The target is a proteophosphoglycan from Alphaproteobacteria.

Target sequence: MAEERRSDMPSQDLDFNGDHPGDCGDLGISIDRQGRWFYHGTPINRKEMVCLFASVMHRAPDGGYLLITPGEMGRIEVEDVPFLAVEMFACGSGRDRVISFRTNMDEMVTVDAEHPLRIETGDGTGEPSPYVMVRNGLEARLTRSVYYDLVSQGWEEERGDEKVYGLWSSGIFFPLGRLDLSD

Starting binder sequence: GKREIYQKLANMLLDMAIEIKKYGDLKYLDIYSKEFFENVEKVKNKKLAEKFKEIVDNADKFTPEEVAEKLELLLMKLIIHIVMLQDDSN

Co-folded model of the target and the binder:
Amino acid sequence: MAEERRSDMPSQDLDFNGDHPGDCGDLGISIDRQGRWFYHGTPINRKEMVCLFASVMHRAPDGGYLLITPGEMGRIEVEDVPFLAVEMFACGSGRDRVISFRTNMDEMVTVDAEHPLRIETGDGTGEPSPYVMVRNGLEARLTRSVYYDLVSQGWEEERGDEKVYGLWSSGIFFPLGRLDLSD
Amino acid sequence: GKREIYQKLANMLLDMAIEIKKYGDLKYLDIYSKEFFENVEKVKNKKLAEKFKEIVDNADKFTPEEVAEKLELLLMKLIIHIVMLQDDSN
């Protein structure tokens, strides 16, 4: 990635104090579909650093993503969603089941009304893309192995004249897919 | 170049914050302080030195967790400002 050269003035440094805090524009930080973080195309090597930035991430009203600290903010690029759900936990059974995920930022999220599962279809292959809400507009995509574990925990329910495959968490039924019912 | 030194400074802030939180002990601020100031001198960033010194000088007025949070905030501001400069490695 090309980087613009900064002038070699005597200070040679940014105005760190930010006498004019506010929108810093595009930060040159990006997150790819595999949840990897980059600074101007170079991987950010430390998990603790990306976790710190994730803690100040917000979803902008226009659907983009921001890092916001007191007095400063800037945009980052996110190819799909900012997080991955990399581990699943389940307790209880049937309608009393509670499903939780651990993200690649080591956040725990319990699937409930405020953290719903969402299944998106419609890529070129028709393969589902499963997501879970982590916080206010910030989602995690389930890795393939976590998704298969999730599906293995599901069951079929009849709702009207349809069979719906899904699962319960926190007293709420979350559909994972529909099965064809021949009538 | 300066980018590598700024990366080292950012790593030191993160290390201080992690160790202070883990052990609950402000000695980790003192352990890193000399090296931090030496590296800030190499990039001649007086504002960064002043902000770090403020944290060090006032550390006894705060809990270790509060000091670690101040170091984390300084780290994030440092990274945000360095990205805006688009420092080159010529």
């Amino acid at each position: 990635m090309a980087e613009e050269r900064r002038s070699d003035m005597p200070s040679q440094d940014l105005d760190f104090n930010g006498d004019h805090p506010g929108d810093c524009g595009d930060l040159g930080i990006s997150i790819d579909r595999q949840g990897r973080w980059f600074y101007h195309g170079t991987p950010i090597n430390r998990k603790e650093m990306v976790c710190l930035f994730a803690s100040v991430m917000h979803r902008a009203p226009d659907g983009g993503y921001l890092l916001i600290t007191p007095g400063e903010m800037g945009r980052i690029e996110v190819e799909d969603v900012p997080f991955l759900a990399v581990e699943m936990f389940a307790c209880g059974s049937g309608r009393d089941r509670v499903i939780s995920f651990r993200t690649n930022m080591d956040e725990m999220v319990t699937v409930d009304a405020e953290h719903p599962l969402r299944i998106e279809t419609g890529d070129g292959t028709g393969e589902p893309s499963p997501y879970v809400m982590v916080r206010n507009g910030l989602e995690a995509r389930l890795t393939r192995s976590v998704y298969y574990d999730l599906v293995s925990q599901g069951w079929e329910e009849e709702r009207g004249d349809e069979k719906v495959y899904g699962l319960w968490s926190s007293g709420i039924f979350f559909p994972l897919g529909r099965l064809d019912l021949s009538d | 170049g300066k980018r590598e030194i700024y990366q080292k400074l950012a790593n030191m802030l993160l290390d201080m914050a992690i160790e202070i939180k883990k052990y609950g002990d402000l000695k980790y601020l003192d352990i890193y302080s000399k090296e931090f100031f030496e590296n800030v001198e190499k990039v001649k960033n007086k504002k960064l030195a002043e902000k770090f010194k403020e944290i060090v000088d006032n550390a006894d007025k705060f809990t270790p967790e509060e000091v670690a949070e101040k170091l984390e905030l300084l780290l994030m501001k440092l990274i945000i400002h360095i990205v805006m400069l688009q420092d080159d490695s010529n």

All structures and outcomes here are computational predictions, and none comes from an assay.

## Round 1: N11Y

N11, in the binder's helix 1, hydrogen-bonds to R46 in a target loop. Introducing N11Y lowers the predicted affinity, so the starting design remains the parent sequence. The variant cannot be placed reliably on the target. A bulky tyrosine may be unable to reproduce the small amide's hydrogen bond.

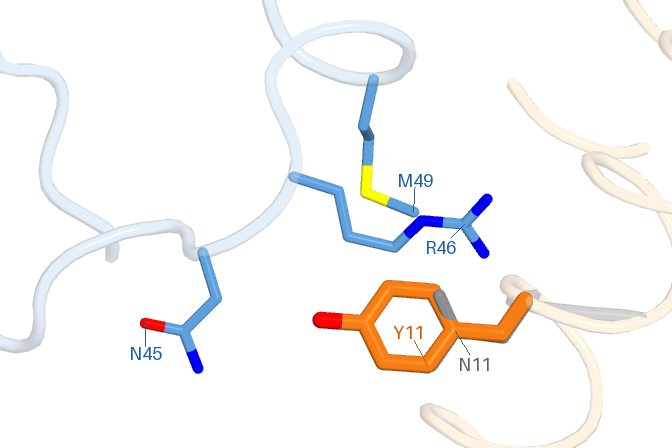
N11Y overlaid on the parent's pose near target N45, R46 and M49, with the old side chain gray, the new one orange and target residues blue. The close-ups each come from a single predicted structure, whose polar contacts are dashed; the discussion ignores those that don't recur across predictions.

## Round 2: L14W

Binder L14, also in helix 1, rests against target R46, E48 and M49. The L14W mutant is expected to bind far less tightly than the parent sequence and is dropped. No dependable binding mode emerges, perhaps because the indole is too large for the space leucine fills.

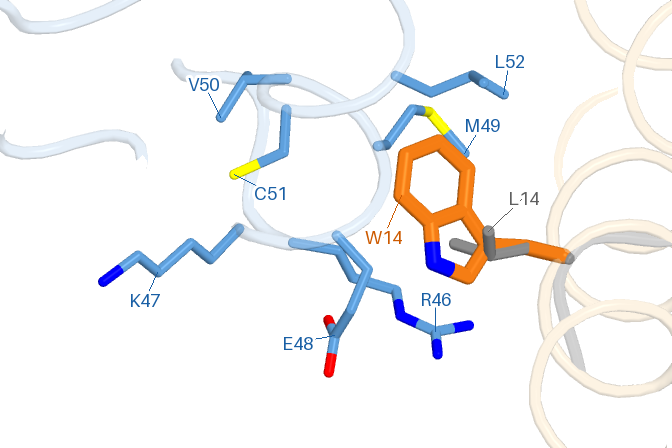
L14W overlaid on the parent's pose, with target residues R46 through L52.

## Round 3: I79Y

I79, in binder helix 4, contacts F53 on a target helix. As a result of I79Y, predicted affinity is gained, and the variant becomes the parent sequence. Y79 reaches both M49 and F53. The binder shifts, bringing its L75 against target M49 while its K51 stops packing against target F16. The larger ring probably covers this hydrophobic patch more fully.

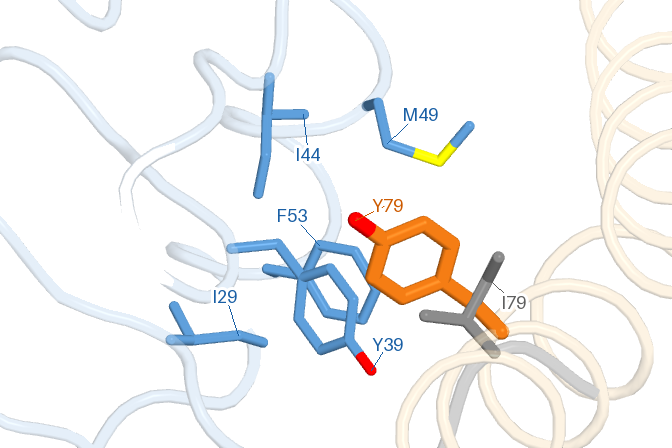
I79Y with the old binder overlaid on the new pose, near target Y39, M49 and F53.

## Round 4: V40A

V40 lies in binder helix 2 and has no persistent contact with the target. The computed binding outlook for V40A is positive, and the substitution is carried forward. The pose changes, but alanine makes no lasting contact either, so the contacts do not explain the gain.

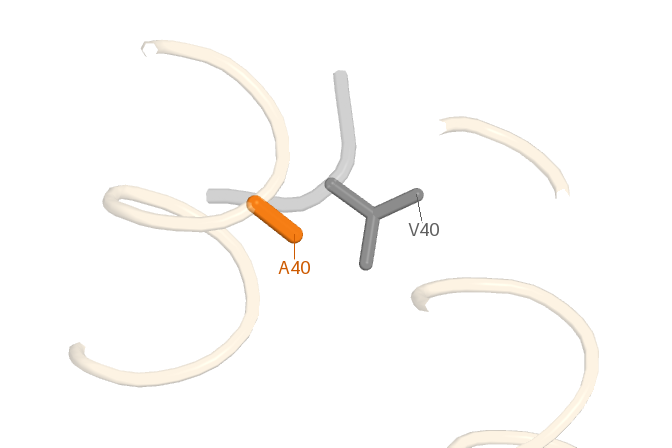
V40A, with no target residue near enough to show.

## Round 5: L14N

L14N puts a polar amide where the binder's leucine meets target R46, E48 and M49. Modeling suggests that the binder loses a great deal of affinity, and the parent sequence stays. The complex is too uncertain to assign contacts. Asparagine is fairly close to leucine in size, which suggests that this site also depends on nonpolar character.

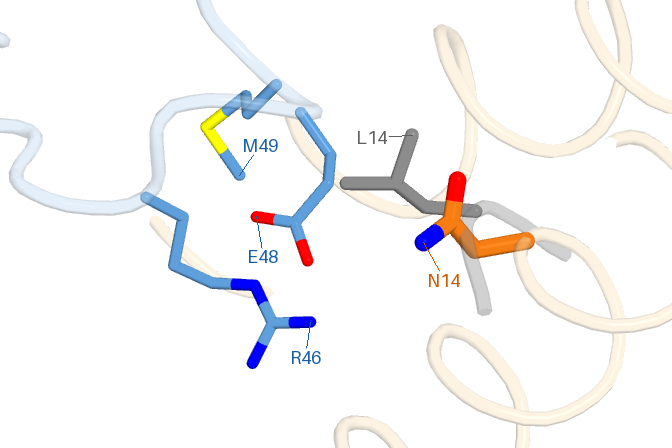
L14N beside target R46, E48 and M49.

## Round 6: L85F

In the parent sequence, L85 sits in the loop after helix 4 without a stable target partner. Introduced into the binder, L85F leaves predicted affinity about the same and is not kept. F85 meets target H40, and a shift brings binder L74 against target F16 and binder I80 against target T69. These extra contacts appear to offer little net benefit.

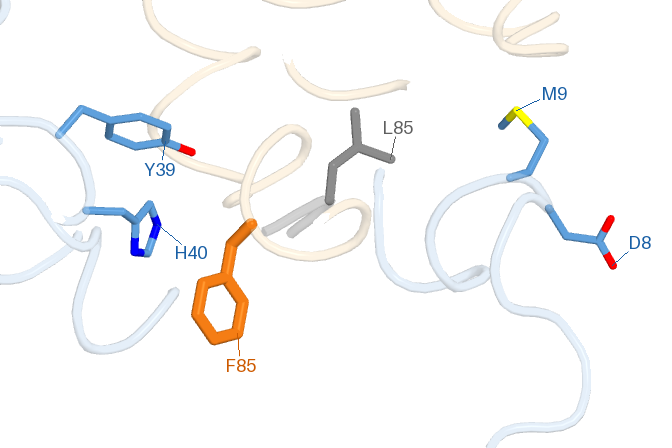
L85F with target D8, M9, Y39 and H40.

## Round 7: I80K

Binder I80, in helix 4, lies against target C24, L27 and E72. Introducing I80K sharply lowers the modeled affinity, leaving the parent sequence in place.

The lysine keeps L27 and forms a salt bridge with target E72, but gives up C24. As the binder moves, its K47 meets target L14, its K51 and K77 meet target F16, and its L75 leaves target L52. Placing a charge in a largely hydrophobic site probably costs more than the salt bridge returns.

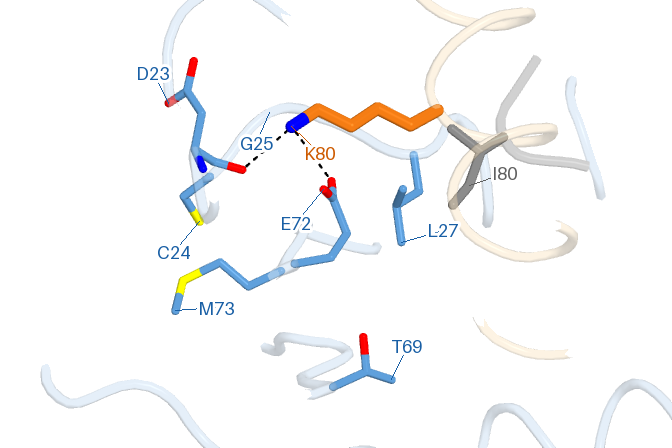
I80K among target C24, L27, T69, E72 and M73.

## Round 8: N45D

Binder N45 is a loop residue that does not steadily engage the target. The N45D mutant is predicted to bind much as the parent sequence does and is not adopted. Although the pose moves, the aspartate finds no regular partner, which may be why the added charge matters little.

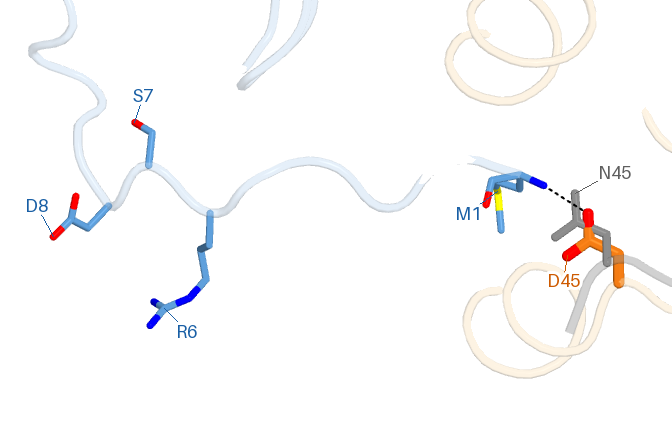
N45D with target M1, R6, S7 and D8.

## Round 9: K77D

K77, in binder helix 4, forms a salt bridge with E72 on a target strand. As a result of K77D, computed affinity falls, so lysine stays. In the altered pose, D77 lies close to that same glutamate. Turning an attraction into a repulsion is the likely cause.

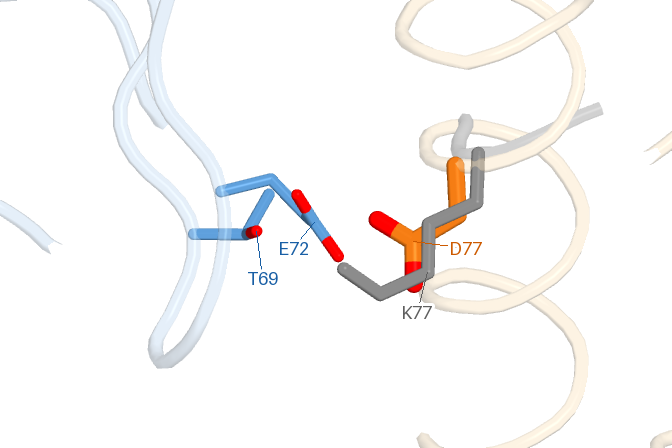
K77D with the old binder overlaid on the new pose, beside target T69 and E72.

## Round 10: K2N and L14F

K2N and L14F both fall in binder helix 1, where K2 has no consistent target contact and L14 touches target R46, E48 and M49. The predicted binding outlook for the pair is strongly negative, and neither is kept. The model gives no trustworthy placement. L14F is the likelier cause, given the other results at position 14, but this round cannot separate the two.

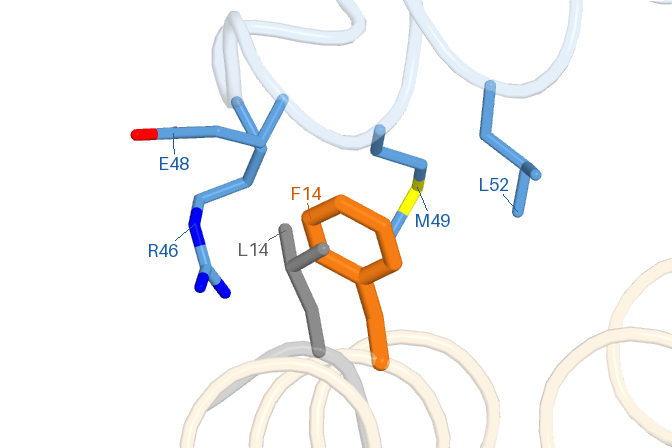
L14F with target R46, E48, M49 and L52.

## Round 11: Q86E

Q86, in the binder's C-terminal loop, makes no sustained contact with the target. Modeling suggests that, upon Q86E, the binder roughly retains its affinity, and the parent sequence is unchanged. E86 likewise has no steady partner. A shift brings binder L74 onto target F16, with no evident benefit.

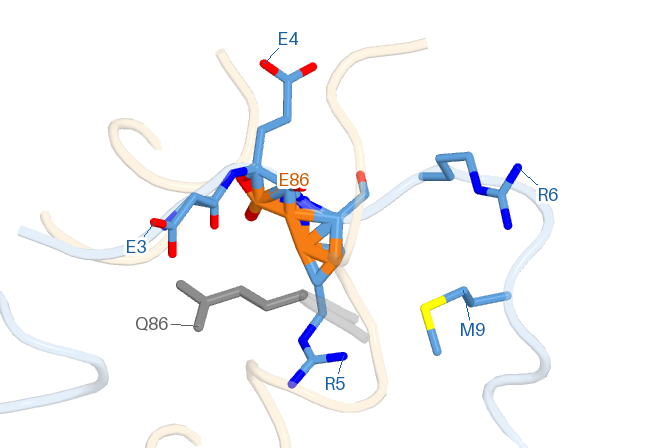
Q86E with the old binder overlaid on the new pose, near target E3 through R6 and M9.

## Round 12: I80F and H81K

I80F and H81K alter neighbors in binder helix 4. I80 contacts target C24, L27 and E72, while H81 touches and hydrogen-bonds to that glutamate. Introduced together, the substitutions improve predicted affinity, and both enter the parent sequence.

F80 keeps the isoleucine's partners and adds L67, T69 and M73 on the target's strands. K81 still leans on target E72 but loses the hydrogen bond, and binder K77 now packs against E72 too as the pose adjusts. The phenyl ring plausibly fills the hydrophobic site better without the charge that K80 brought, though neither substitution is tested alone.

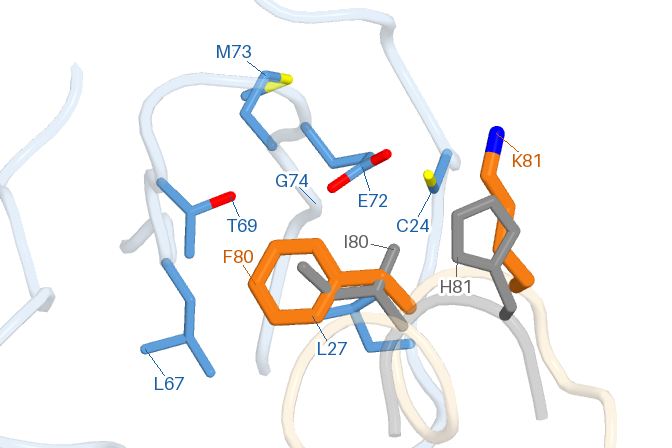
I80F and H81K with target C24, L27, L67, T69, E72 and M73.

## Round 13: E19D

E19, in binder helix 1, has no regular partner on the target. Introducing E19D leaves the expected affinity essentially unchanged, and it is not carried forward. Aspartate keeps the charge and also makes no steady contact, so the interface probably has little to respond to.

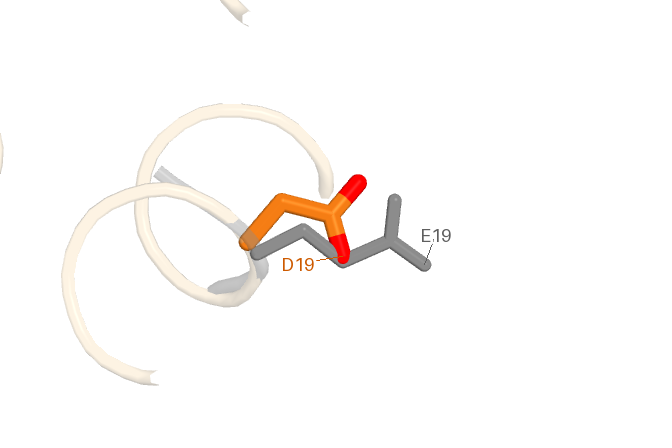
E19D, with no target residue within drawing range.

## Round 14: E72D

The binder's own E72, in helix 4, sits against target L52. The E72D mutant is predicted to bind about as well as the parent sequence, which is retained. D72 still reaches L52, and in the shifted pose the backbone of binder Y79 hydrogen-bonds to target Y39. The shorter acid seems sufficient here.

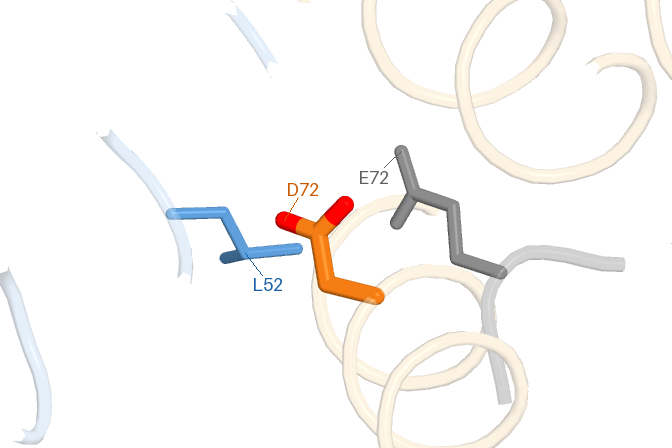
Binder E72D beside target L52.

## Round 15: L78M

Binder L78 belongs to helix 4 but has no lasting target contact. As a result of L78M, modeled affinity rises, and the substitution joins the parent sequence. M78 only grazes target Y39. However, the binder resettles so that its Y79 backbone hydrogen-bonds to Y39 and its L85 packs against that residue. The benefit may therefore be indirect, although the same hydrogen bond appears with E72D without a clear gain.

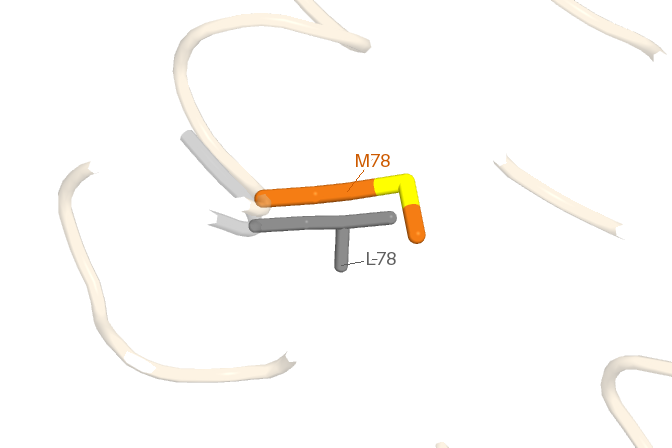
L78M, with no target residue close enough to draw.

## Round 16: E72W

E72W places a large aromatic ring where the binder's glutamate meets target L52. Its computed binding outlook is negative, and the parent sequence stands. W72 touches both L52 and V56, but the pose changes and binder L75 loses L52. The indole may disturb more useful packing than it adds.

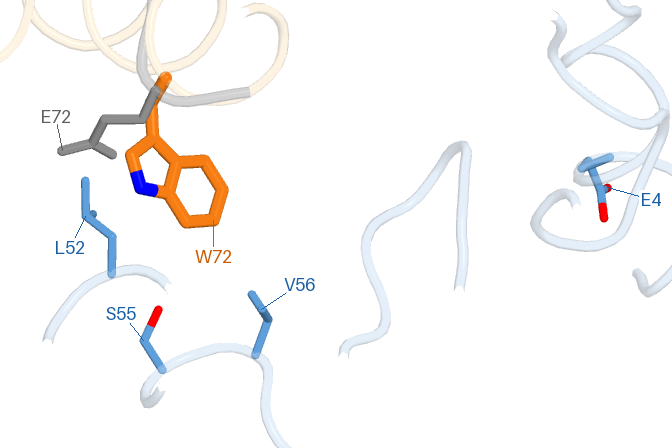
Binder E72W with target E4, L52, S55 and V56.

## The resulting design

The best design carries V40A, L78M, I79Y, I80F and H81K. It has a confidently modeled interface and is predicted to bind far better than the start.

Final binder sequence: GKREIYQKLANMLLDMAIEIKKYGDLKYLDIYSKEFFENAEKVKNKKLAEKFKEIVDNADKFTPEEVAEKLELLLMKMYFKIVMLQDDSN

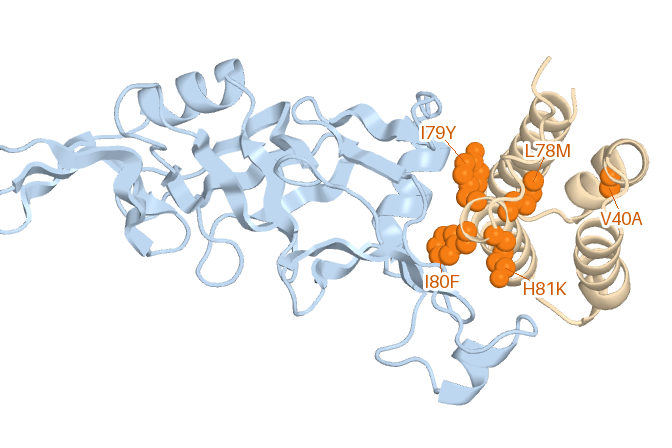
The whole final complex, with the target pale blue, the binder pale orange and side chains that differ from the start as orange spheres.

## What the target wants from a binder

The predictions favor a hydrophobic face on binder helix 4. L75, M76 and an aromatic Y79 together cover target M49, L52, F53 and V56. F80, tested only alongside K81, occupies the site lined by target C24, L27, L67 and M73. Beside it, a positive side chain at binder position 77 pairs with target E72, while either acid serves at binder position 72. Alanine at 40 and methionine at 78 are also favored, despite little or no direct contact.

On helix 1, the predictions favor a medium-sized aliphatic L14 against target R46, E48 and M49, with N11 hydrogen-bonding to R46 and D15 forming a salt bridge to it.

They argue against aromatic or polar replacements for binder L14, tyrosine at 11, tryptophan at 72, an acid at 77 and lysine at 80.